# Csm2 and a nanobody: how side chains shape a predicted interface

Target, the type III-A CRISPR-associated protein Csm2 from Haliscomenobacteraceae: MAYQRQKRGQNEHIQVPDFQKTWIQEGIKGDAITFAEKLGEKLAQERFTTSQIRNFYGELKRIQLKGIASHKSAFHLLRPKLAYAAKRAEKSGGRGANRFKDEIFKAHQAVNIDENGFEDRFQNFCDLCEAILAFHKASGGKD

Starting binder, a nanobody: QVQLVESGGGLVQPGRSLRLSCAASGYTSIIVDMAWYRQAPGKQRELVASIFSGERIKYADSVKGRFTISRDNGKNTVYLQMNSLKPEDTAVYYCNVNGFDYWGQGTQVTVSS

Predicted starting complex, target first:
């Protein structure tokens, strides 16, 4: 099956599929990539920039580097970091940071950090975040 | 139309090496995830290795330390270097892009004395 999609106009409707927690629980598959693509396009349309979430993303990368098992508190603290970033970004006029936050909060909750298997679920969370940001950049999104 | 063309398989003795490659063409969106799967007779297709965004790599436990996945940056080509091959690695190897249920013909790897 061919994966060609007609390009929509920049100001047209972009419909983002609903988040599914199974992407975090069981692994990233093609529907999760479609979600990340549509969300990335929507974020670019809403003028989201990756600089708006610099502290959140930096901390996420630090947890990845050092290991999630010994950094569960830092993982929990990602939520207030992202909430603060989104609130600050509202002053810049775009709605994208709040949209990013709302979707990431769903994924964050699905990691279930206190349950067995959290390490794999954390990796899936990181993959989803990276896919969203890659498609944001591919759609003309700025840093 | 997306086409996936796997190559590099063959018949080898245990302990030897093979290098697989896969070219994806006709894909109009970016490819953020490239992977190798394998399917032995009578078994389900299983993940062997994946490379996400060119940076994050996963391996099946059975191949860790022996297989290396790599990707040509900005290109739609993925490789699998398979060292210290074992009879248990015998399978048809398939590449996959972005986790979609679309597959090429695969390349046969047979490891036997």
């Amino acid at each position: 099956m061919a994966y060609q999609r007609q390009k929509r106009g920049q100001n047209e409707h972009i419909q983002v599929p609903d988040f599914q927690k199974t992407w975090i629980q069981e692994g990233i598959k093609g529907d999760a990539i479609t979600f990340a693509e549509k969300l990335g396009e929507k974020l670019a349309q809403e003028r989201f920039t990756t600089s708006q979430i610099r502290n959140f993303y930096g901390e996420l990368k630090r947890i990845q580097l050092k290991g999630i098992a010994s950094h569960k508190s830092a993982f929990h603290l990602l939520r207030p970091k992202l909430a603060y970033a989104a609130k600050r970004a509202e002053k810049s006029g775009g709605r994208g940071a709040n949209r990013f936050k709302d979707e990431i909060f769903k994924a964050h909750q699905a990691v279930n950090i206190d349950e067995n298997g959290f390490e794999d679920r954390f990796q899936n969370f990181c993959d989803l975040c990276e896919a969203i940001l890659a498609f944001h950049k591919a759609s003309g999104g700025k840093d | 139309q997306v086409q996936l063309v796997e190559s590099g398989g063959g018949l080898v003795q245990p302990g030897r090496s093979l290098r697989l490659s896969c070219a994806a063409s006709g894909y109009t969106s970016i490819i953020v995830d490239m992977a190798w799967y394998r399917q032995a007779p009578g078994k389900q297709r299983e993940l062997v290795a994946s490379i996400f965004s060119g940076e994050r790599i996963k391996y099946a436990d059975s191949v860790k330390g022996r297989f290396t996945i790599s990707r040509d940056n900005g290109k739609n080509t993925v490789y699998l270097q398979m060292n210290s091959l074992k009879p248990e690695d015998t399978a048809v190897y398939y590449c996959n892009v972005n986790g979609f249920d679309y597959w090429g013909q695969g390349t046969q790897v047979t490891v036997s004395s």

Numbering runs sequentially along each chain as shown. The structures and outcomes here were all computed, with each predicted complex judged at its binding interface; nothing was measured, and whether any design truly binds is unknown.

The modelled site on Csm2 combined a nonpolar patch (Ile33, Ala131, Ala134, Phe135, Ala138) with an acidic fringe (Glu37, Asp127, Glu130) and the flexible start of the chain. In the starting binder, Ile30 and Val32 of CDR1 covered the nonpolar patch. In CDR2, Phe52 lay against target Ile33, Asp127 and Ala131, while Arg56 formed a salt bridge with Asp127. In CDR3, Asn98 touched Ile33 and Phe100 rested on Tyr3 and Gly30.

Each trial edited the current lead, meaning the best design so far.

## 1. Ile30 to Val with Phe52 to Leu

The interface with the target after Ile30 to Val and Phe52 to Leu was predicted to be much less stable, so the starting design remained the current lead. Ile30 (CDR1) had met target Ala134, Phe135 and Ala138, and Phe52 (CDR2) had met Ile33, Asp127 and Ala131. The model of the edited binder was too uncertain for its new contacts to be read. Both replacements were smaller but still nonpolar, so chemistry alone does not explain so large a drop.

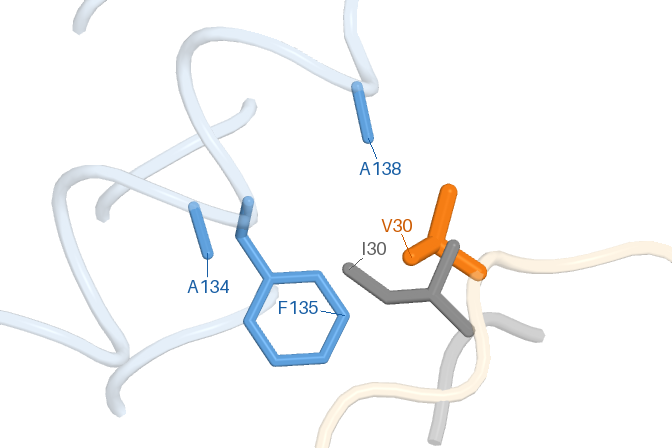
Ile30 to Val beside target residues Ala134, Phe135 and Ala138, with the old side chain in gray, the new one in orange and the target's residues in blue. Here and below, any dashes link polar atoms that lie close in one sampled model; only those that persist from model to model count as bonds in the text.

## 2. Tyr27 to Phe with Ile30 to Trp

Note on Tyr27 to Phe and Ile30 to Trp, both in CDR1: together they were predicted to weaken affinity for the target greatly, and the current lead stayed. Tyr27 had rested on target Tyr3, and Ile30 on Ala134, Phe135 and Ala138. Again the model gave no trustworthy placement. Tryptophan is much bulkier than isoleucine and may have been too large for that patch, though the pair cannot separate the two edits.

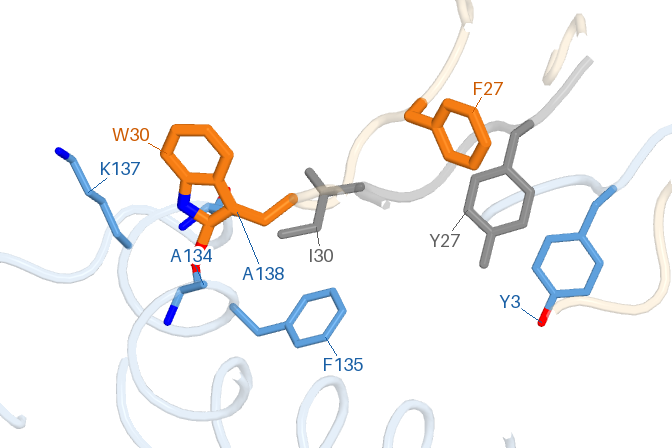
Tyr27 to Phe and Ile30 to Trp, with target residues Tyr3, Ala134, Phe135, Lys137 and Ala138.

## 3. Asp33 to Trp with Gly54 to Arg

In the event of Asp33 to Trp (CDR1) and Gly54 to Arg (CDR2), affinity for the target was predicted to decrease, and the current lead stayed. Asp33 had made no steady contact; Trp33 covered target Lys29, Gly30 and Ile33. Arg54, like the glycine before it, found no steady partner. The binder shifted on the target, losing the hydrogen bond from Ser29 to Glu37 and the backbone pairing of Gly99 with Gly30. Those losses may have outweighed the new aromatic contact, but the edits were not separated.

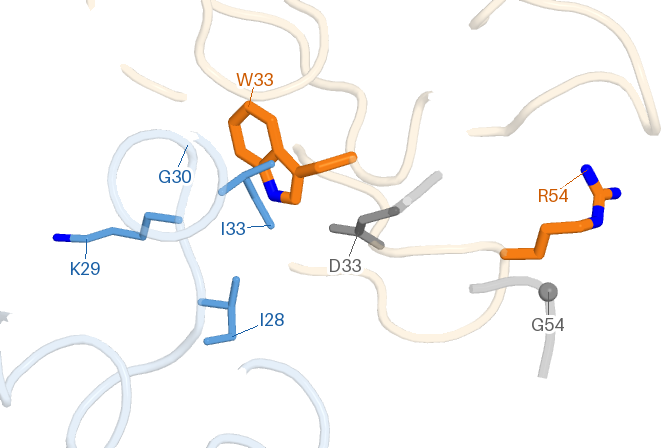
Asp33 to Trp and Gly54 to Arg, with target residues Ile28, Lys29, Gly30 and Ile33.

## 4. Thr28 to Ile with Phe52 to Leu

Once Thr28 to Ile (CDR1) and Phe52 to Leu (CDR2) were in the sequence, predicted affinity was far lower, and the current lead stayed. Thr28 had hydrogen-bonded to the backbone of target Tyr3 and touched Gln4; Phe52 had its contacts with Ile33, Asp127 and Ala131. The new contacts could not be read with confidence. Isoleucine's side chain cannot form a hydrogen bond, which may account for part of the loss.

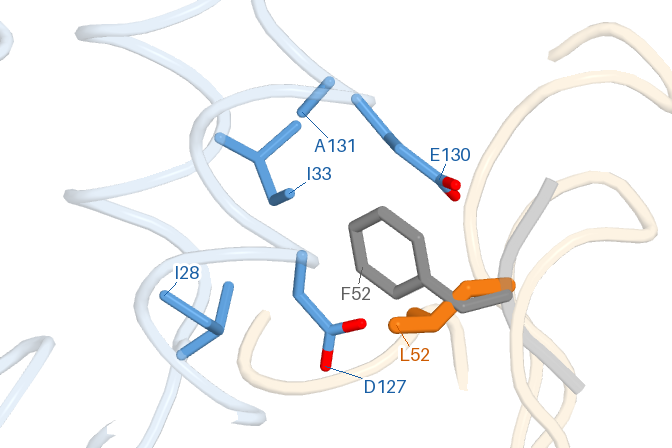
Phe52 to Leu, the variant laid onto the earlier design's pose, with target residues Ile28, Ile33, Asp127, Glu130 and Ala131.

## 5. Asp33 to Trp with Phe100 to Tyr

The interface with the target after Asp33 to Trp (CDR1) and Phe100 to Tyr (CDR3) was predicted to be more stable, by a plain margin, and this design became the current lead. Trp33 again covered target Lys29, Gly30 and Ile33. Phe100 had rested on Tyr3 and Gly30; Tyr100 instead touched and hydrogen-bonded Glu37. The hydroxyl that tyrosine adds plausibly suited this acidic partner. Ser29 lost its own bond to Glu37, and Gly99 its pairing with Gly30. Trp33 had also appeared in a losing pair, so its separate contribution remained open.

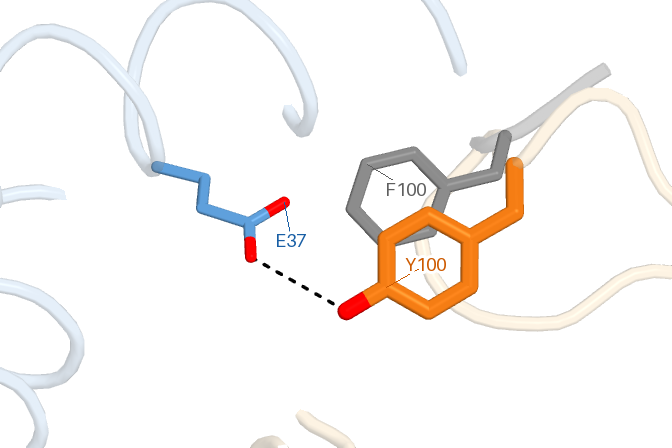
Phe100 to Tyr, the old binder laid onto the new pose, with target residue Glu37.

## 6. Ile30 to Val with Gly54 to Arg

Note on Ile30 to Val (CDR1) and Gly54 to Arg (CDR2): the pair was predicted to weaken affinity for the target greatly, so the current lead stayed. Val30 kept all three of isoleucine's partners, Ala134, Phe135 and Ala138, and Arg54 found no steady contact. Elsewhere, Trp33 and Leu47 came away from target Lys29, and Phe52 from Glu130. These losses fit the direction of the result, but do not show which edit caused them.

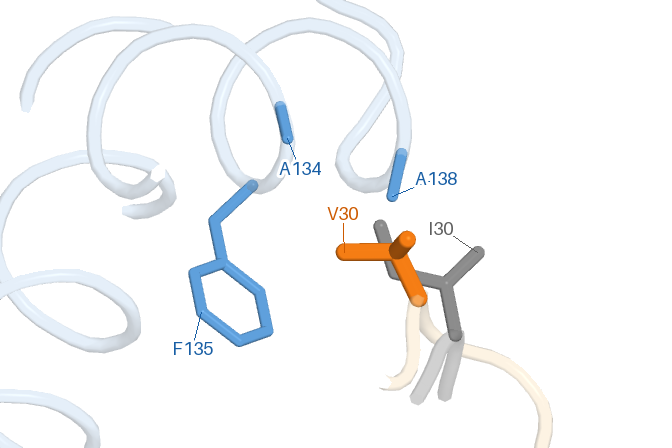
Ile30 to Val, with target residues Ala134, Phe135 and Ala138.

## 7. Phe52 to Tyr with Tyr100 to Ile

In the event of Phe52 to Tyr (CDR2) and Tyr100 to Ile (CDR3), affinity for the target was predicted to decrease, and the current lead stayed. Tyr52 kept Ile33, Asp127 and Ala131 and added hydrogen bonds to the backbone of the last two. Ile100, however, made only a slight contact with Thr34 in place of tyrosine's bond to Glu37. Isoleucine's side chain cannot make that bond, a likely cost even though Tyr27 now bonded to Glu37.

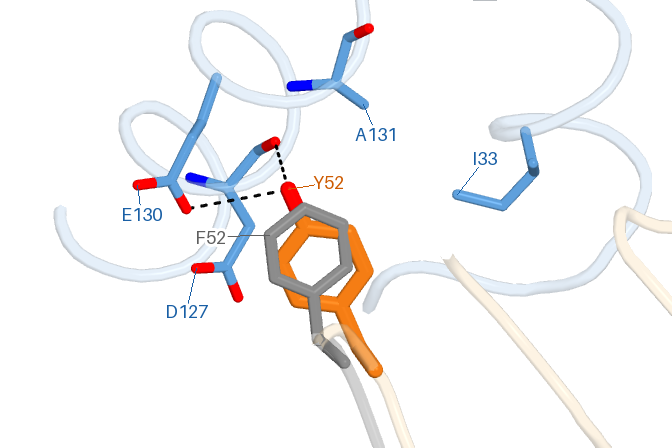
Phe52 to Tyr, with target residues Ile33, Asp127, Glu130 and Ala131.

## 8. Ile30 to Val with Gly99 to Asp

Once Ile30 to Val (CDR1) and Gly99 to Asp (CDR3) were in the sequence, predicted affinity was lower, and the current lead stayed. Val30 again held Ala134, Phe135 and Ala138. Gly99 had lain lightly against Gly30 and Thr34; Asp99 touched Gly30 and hydrogen-bonded to its backbone. Leu47 lost Lys29. A side chain where glycine had none may have disturbed the fit, despite the added bond.

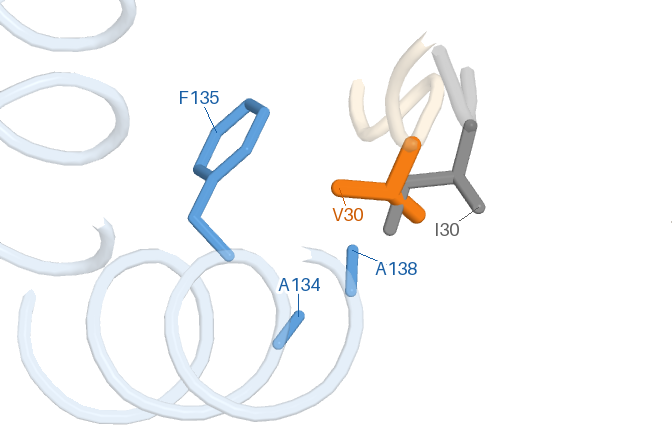
Ile30 to Val, with target residues Ala134, Phe135 and Ala138.

## 9. Ile30 to Leu with Trp33 to Phe

The interface with the target after Ile30 to Leu and Trp33 to Phe, both in CDR1, was predicted to be far less stable, and the current lead stayed. Leu30 kept Ala134, Phe135 and Ala138. Phe33 kept Ile33 but lost Lys29 and Gly30, and the binder shifted. Phenylalanine is the smaller aromatic residue, so reduced coverage is a reasonable inference, though leucine's share is unknown.

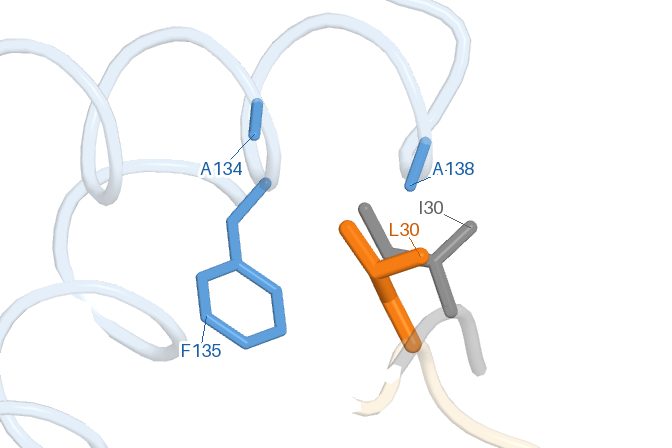
Ile30 to Leu, with target residues Ala134, Phe135 and Ala138.

## 10. Phe52 to Leu with Glu55 to Gly

Note on Phe52 to Leu and Glu55 to Gly, both in CDR2: the pair was predicted to improve affinity for the target plainly, and this design became the current lead. Leu52 kept Asp127 but gave up Ile33, Glu130 and Ala131. Neither Glu55 nor Gly55 made a steady contact. Removing a negative charge near the target's acidic Asp127 and Glu130 may have helped, although the two edits were never tested apart.

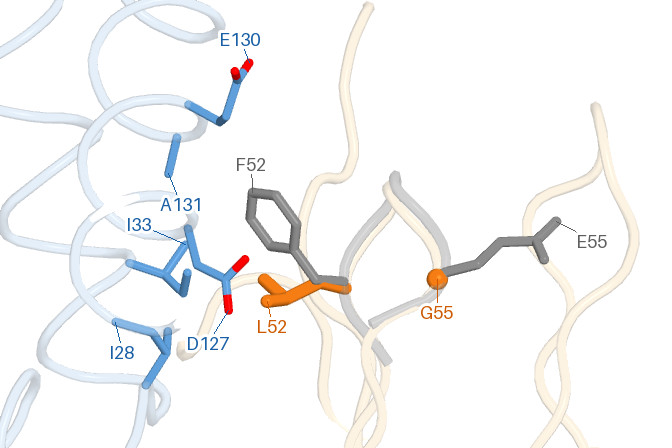
Phe52 to Leu and Glu55 to Gly, with target residues Ile28, Ile33, Asp127, Glu130 and Ala131.

## 11. Ile30 to Val with Gly54 to Arg

In the event of Ile30 to Val (CDR1) and Gly54 to Arg (CDR2), affinity for the target was predicted to stay about the same, and the current lead was kept. Val30 held Phe135 and Ala138 but lost Ala134. Arg54 now came lightly against Glu130, whose opposite charge may have offset that loss. The same pair had fallen far behind in trial 6, when the lead still carried Phe52 and Glu55, so the surroundings mattered.

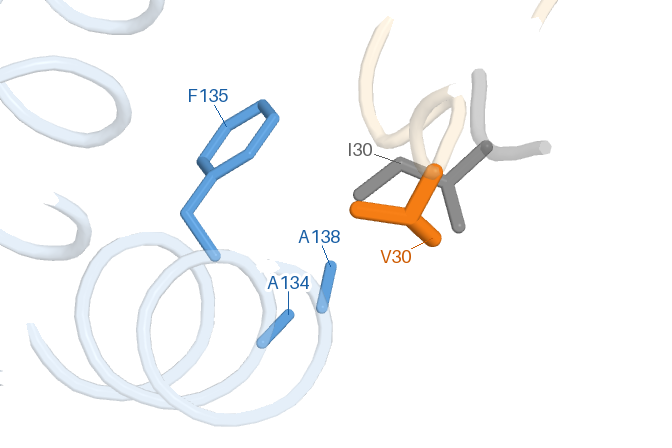
Ile30 to Val, with target residues Ala134, Phe135 and Ala138.

## 12. Ser50 to Leu with Leu52 to Phe

Once Ser50 to Leu and Leu52 to Phe, both in CDR2, were in the sequence, predicted affinity was far lower, and the current lead stayed. Ser50's light contact with Ile28 vanished, while Phe52 still met Asp127. Trp33 lost Lys29 and Gly30, and Tyr100 lost its close packing with Glu37. Two bulkier side chains may have displaced their neighbors, but the pair leaves the blame unassigned.

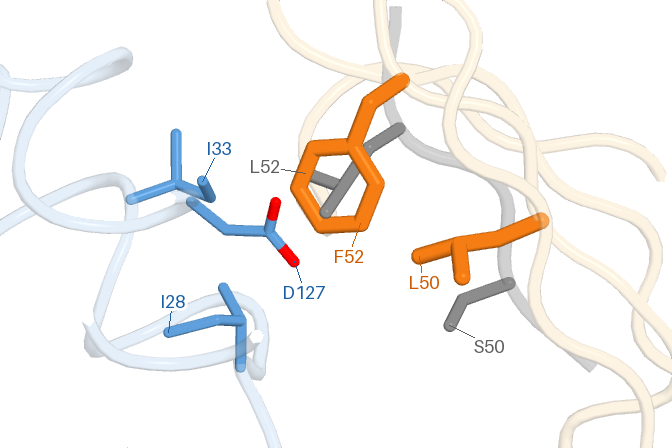
Ser50 to Leu and Leu52 to Phe, with target residues Ile28, Ile33 and Asp127.

## 13. Ile30 to Leu with Ser50 to His

The interface with the target after Ile30 to Leu (CDR1) and Ser50 to His (CDR2) was predicted to be less stable, and the current lead stayed. Leu30 kept only Ala138, losing Ala134 and Phe135. His50 touched Ile28 and hydrogen-bonded Asp127. Val32 moved from Ile33 to Ala134. The weakened nonpolar contact at position 30 may have outweighed histidine's new bond.

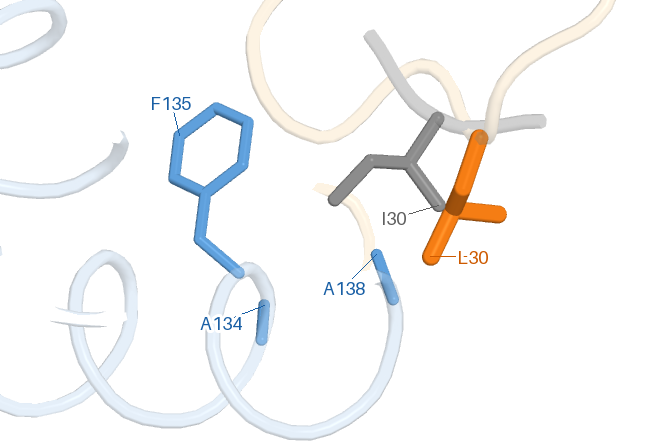
Ile30 to Leu, with target residues Ala134, Phe135 and Ala138.

## 14. Ile30 to Glu with Trp33 to Tyr

Note on Ile30 to Glu and Trp33 to Tyr, both in CDR1: the pair was predicted to weaken affinity for the target greatly, and the current lead stayed. Glu30 kept only Ala138, while Tyr33 retained Lys29, Gly30 and Ile33. Val32 lost Ile33. A charged side chain suits a nonpolar patch poorly, so Glu30 is the likelier problem, though not a proven one.

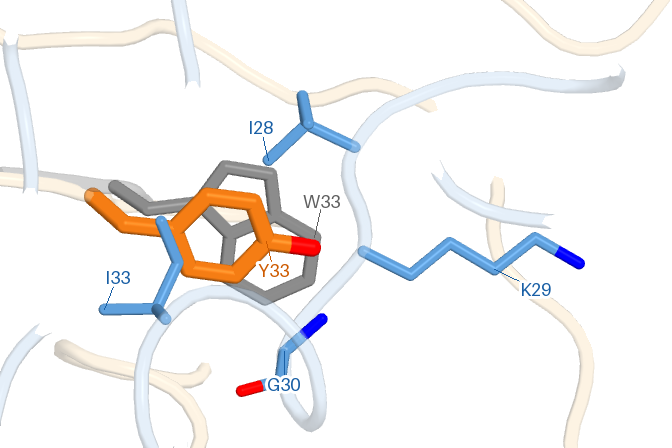
Trp33 to Tyr, with target residues Ile28, Lys29, Gly30 and Ile33.

## 15. Ser29 to Ala with Gly99 to Arg

In the event of Ser29 to Ala (CDR1) and Gly99 to Arg (CDR3), affinity for the target was predicted to decrease greatly, and the current lead stayed. Neither Ser29 nor Ala29 made a steady contact. Arg99 lay lightly against Ile28, Lys29 and Gly30, and the binder shifted: Ile30 lost Ala134, Val32 lost Ile33 and Trp33 lost Lys29. Placing arginine beside the like-charged Lys29 was plausibly unfavorable.

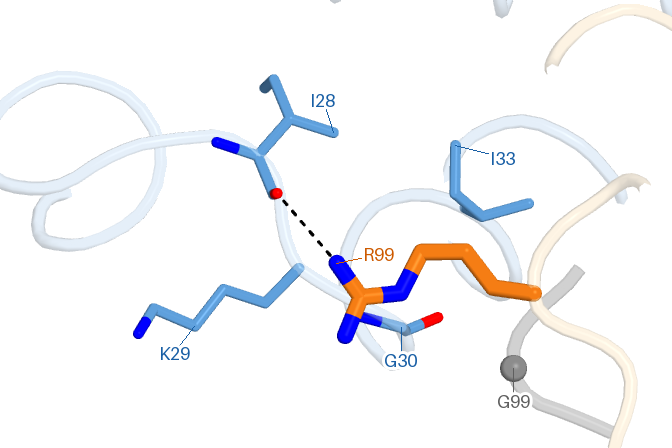
Gly99 to Arg, with target residues Ile28, Lys29, Gly30 and Ile33.

## 16. Ile30 to Leu with Asn98 to Met

Once Ile30 to Leu (CDR1) and Asn98 to Met (CDR3) were in the sequence, predicted affinity was far lower, and the current lead stayed. The binder shifted, leaving Leu30 without a steady contact. Asn98 had touched Ile33; Met98 met Phe135 instead. Val32 also traded Ile33 for Ala134. Losing the nonpolar contacts at position 30 fits the result, but methionine's part cannot be separated.

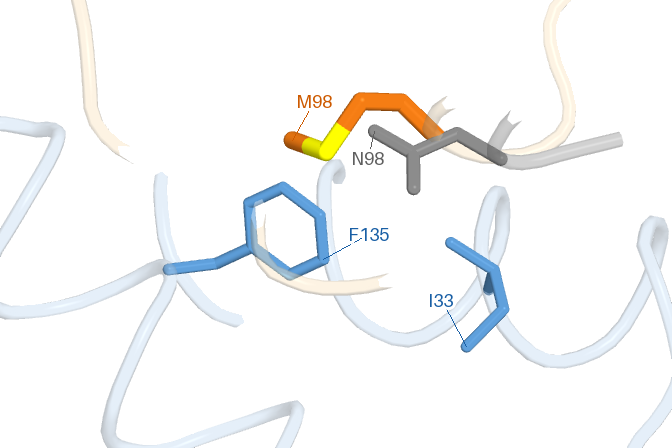
Asn98 to Met, with target residues Ile33 and Phe135.

## 17. Ile30 to Tyr with Asn98 to Asp

The interface with the target after Ile30 to Tyr (CDR1) and Asn98 to Asp (CDR3) was predicted to be far less stable, and the current lead stayed. Position 30 left the nonpolar patch, keeping only a hydrogen bond from its backbone to Arg5. Asp98 formed a salt bridge with Arg5 and touched Phe135, but gave up Ile33. The binder shifted, and Trp33 lost Lys29. The new charge pairing evidently did not make up for the rest in the prediction.

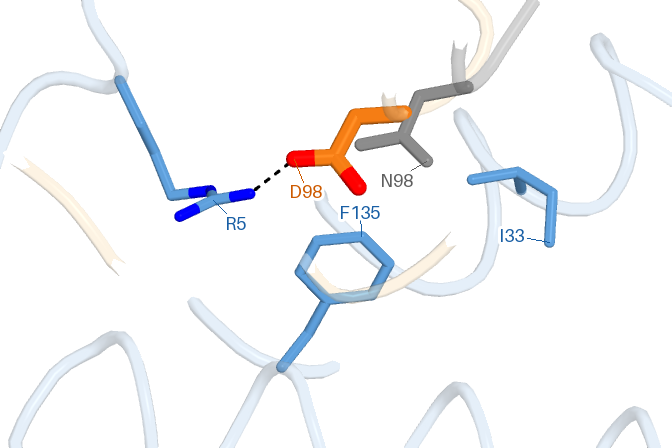
Asn98 to Asp, with target residues Arg5, Ile33 and Phe135.

## The overall best design

The best design was the lead from trial 10, predicted to be far better than the start. It carried Asp33 to Trp, Phe52 to Leu, Glu55 to Gly and Phe100 to Tyr.

Final binder: QVQLVESGGGLVQPGRSLRLSCAASGYTSIIVWMAWYRQAPGKQRELVASILSGGRIKYADSVKGRFTISRDNGKNTVYLQMNSLKPEDTAVYYCNVNGYDYWGQGTQVTVSS

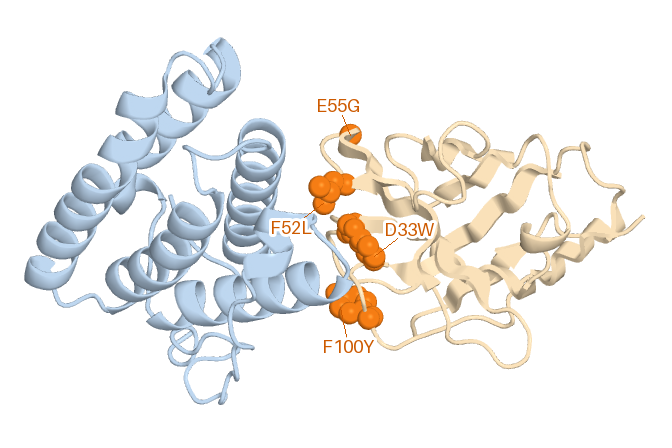
The whole final complex, with the target in pale blue, the binder in pale orange and the side chains that differ from the start as orange spheres.

## What this target wants from a binder

The predictions favored a compact nonpolar side chain at position 30, facing target Ala134, Phe135 and Ala138. Isoleucine served best; valine came level in one pairing but lost in others, and every pair with leucine, tryptophan, tyrosine or glutamate there lost. Val32, never edited, supported the same patch through Ile33 and Phe135.

At position 33, tryptophan over Lys29, Gly30 and Ile33 was favored, with phenylalanine and tyrosine appearing only in losing pairs. At position 100, tyrosine's bond to Glu37 looked valuable. Arg56, also never edited, met Asp127 with the opposite charge.

At position 52, leucine belonged to the best design, but its value depended on its companions. Leaving out the negative charge at position 55 seemed sensible beside an acidic surface. Asn98 and Gly99 were best left alone: every pair that changed either one lost. Larger side chains at position 50 also appeared only in losing pairs.

Because edits always came in pairs, these are preferences to test singly. The broader lesson is that a new hydrogen bond or salt bridge did not guarantee a better prediction when established contacts were lost.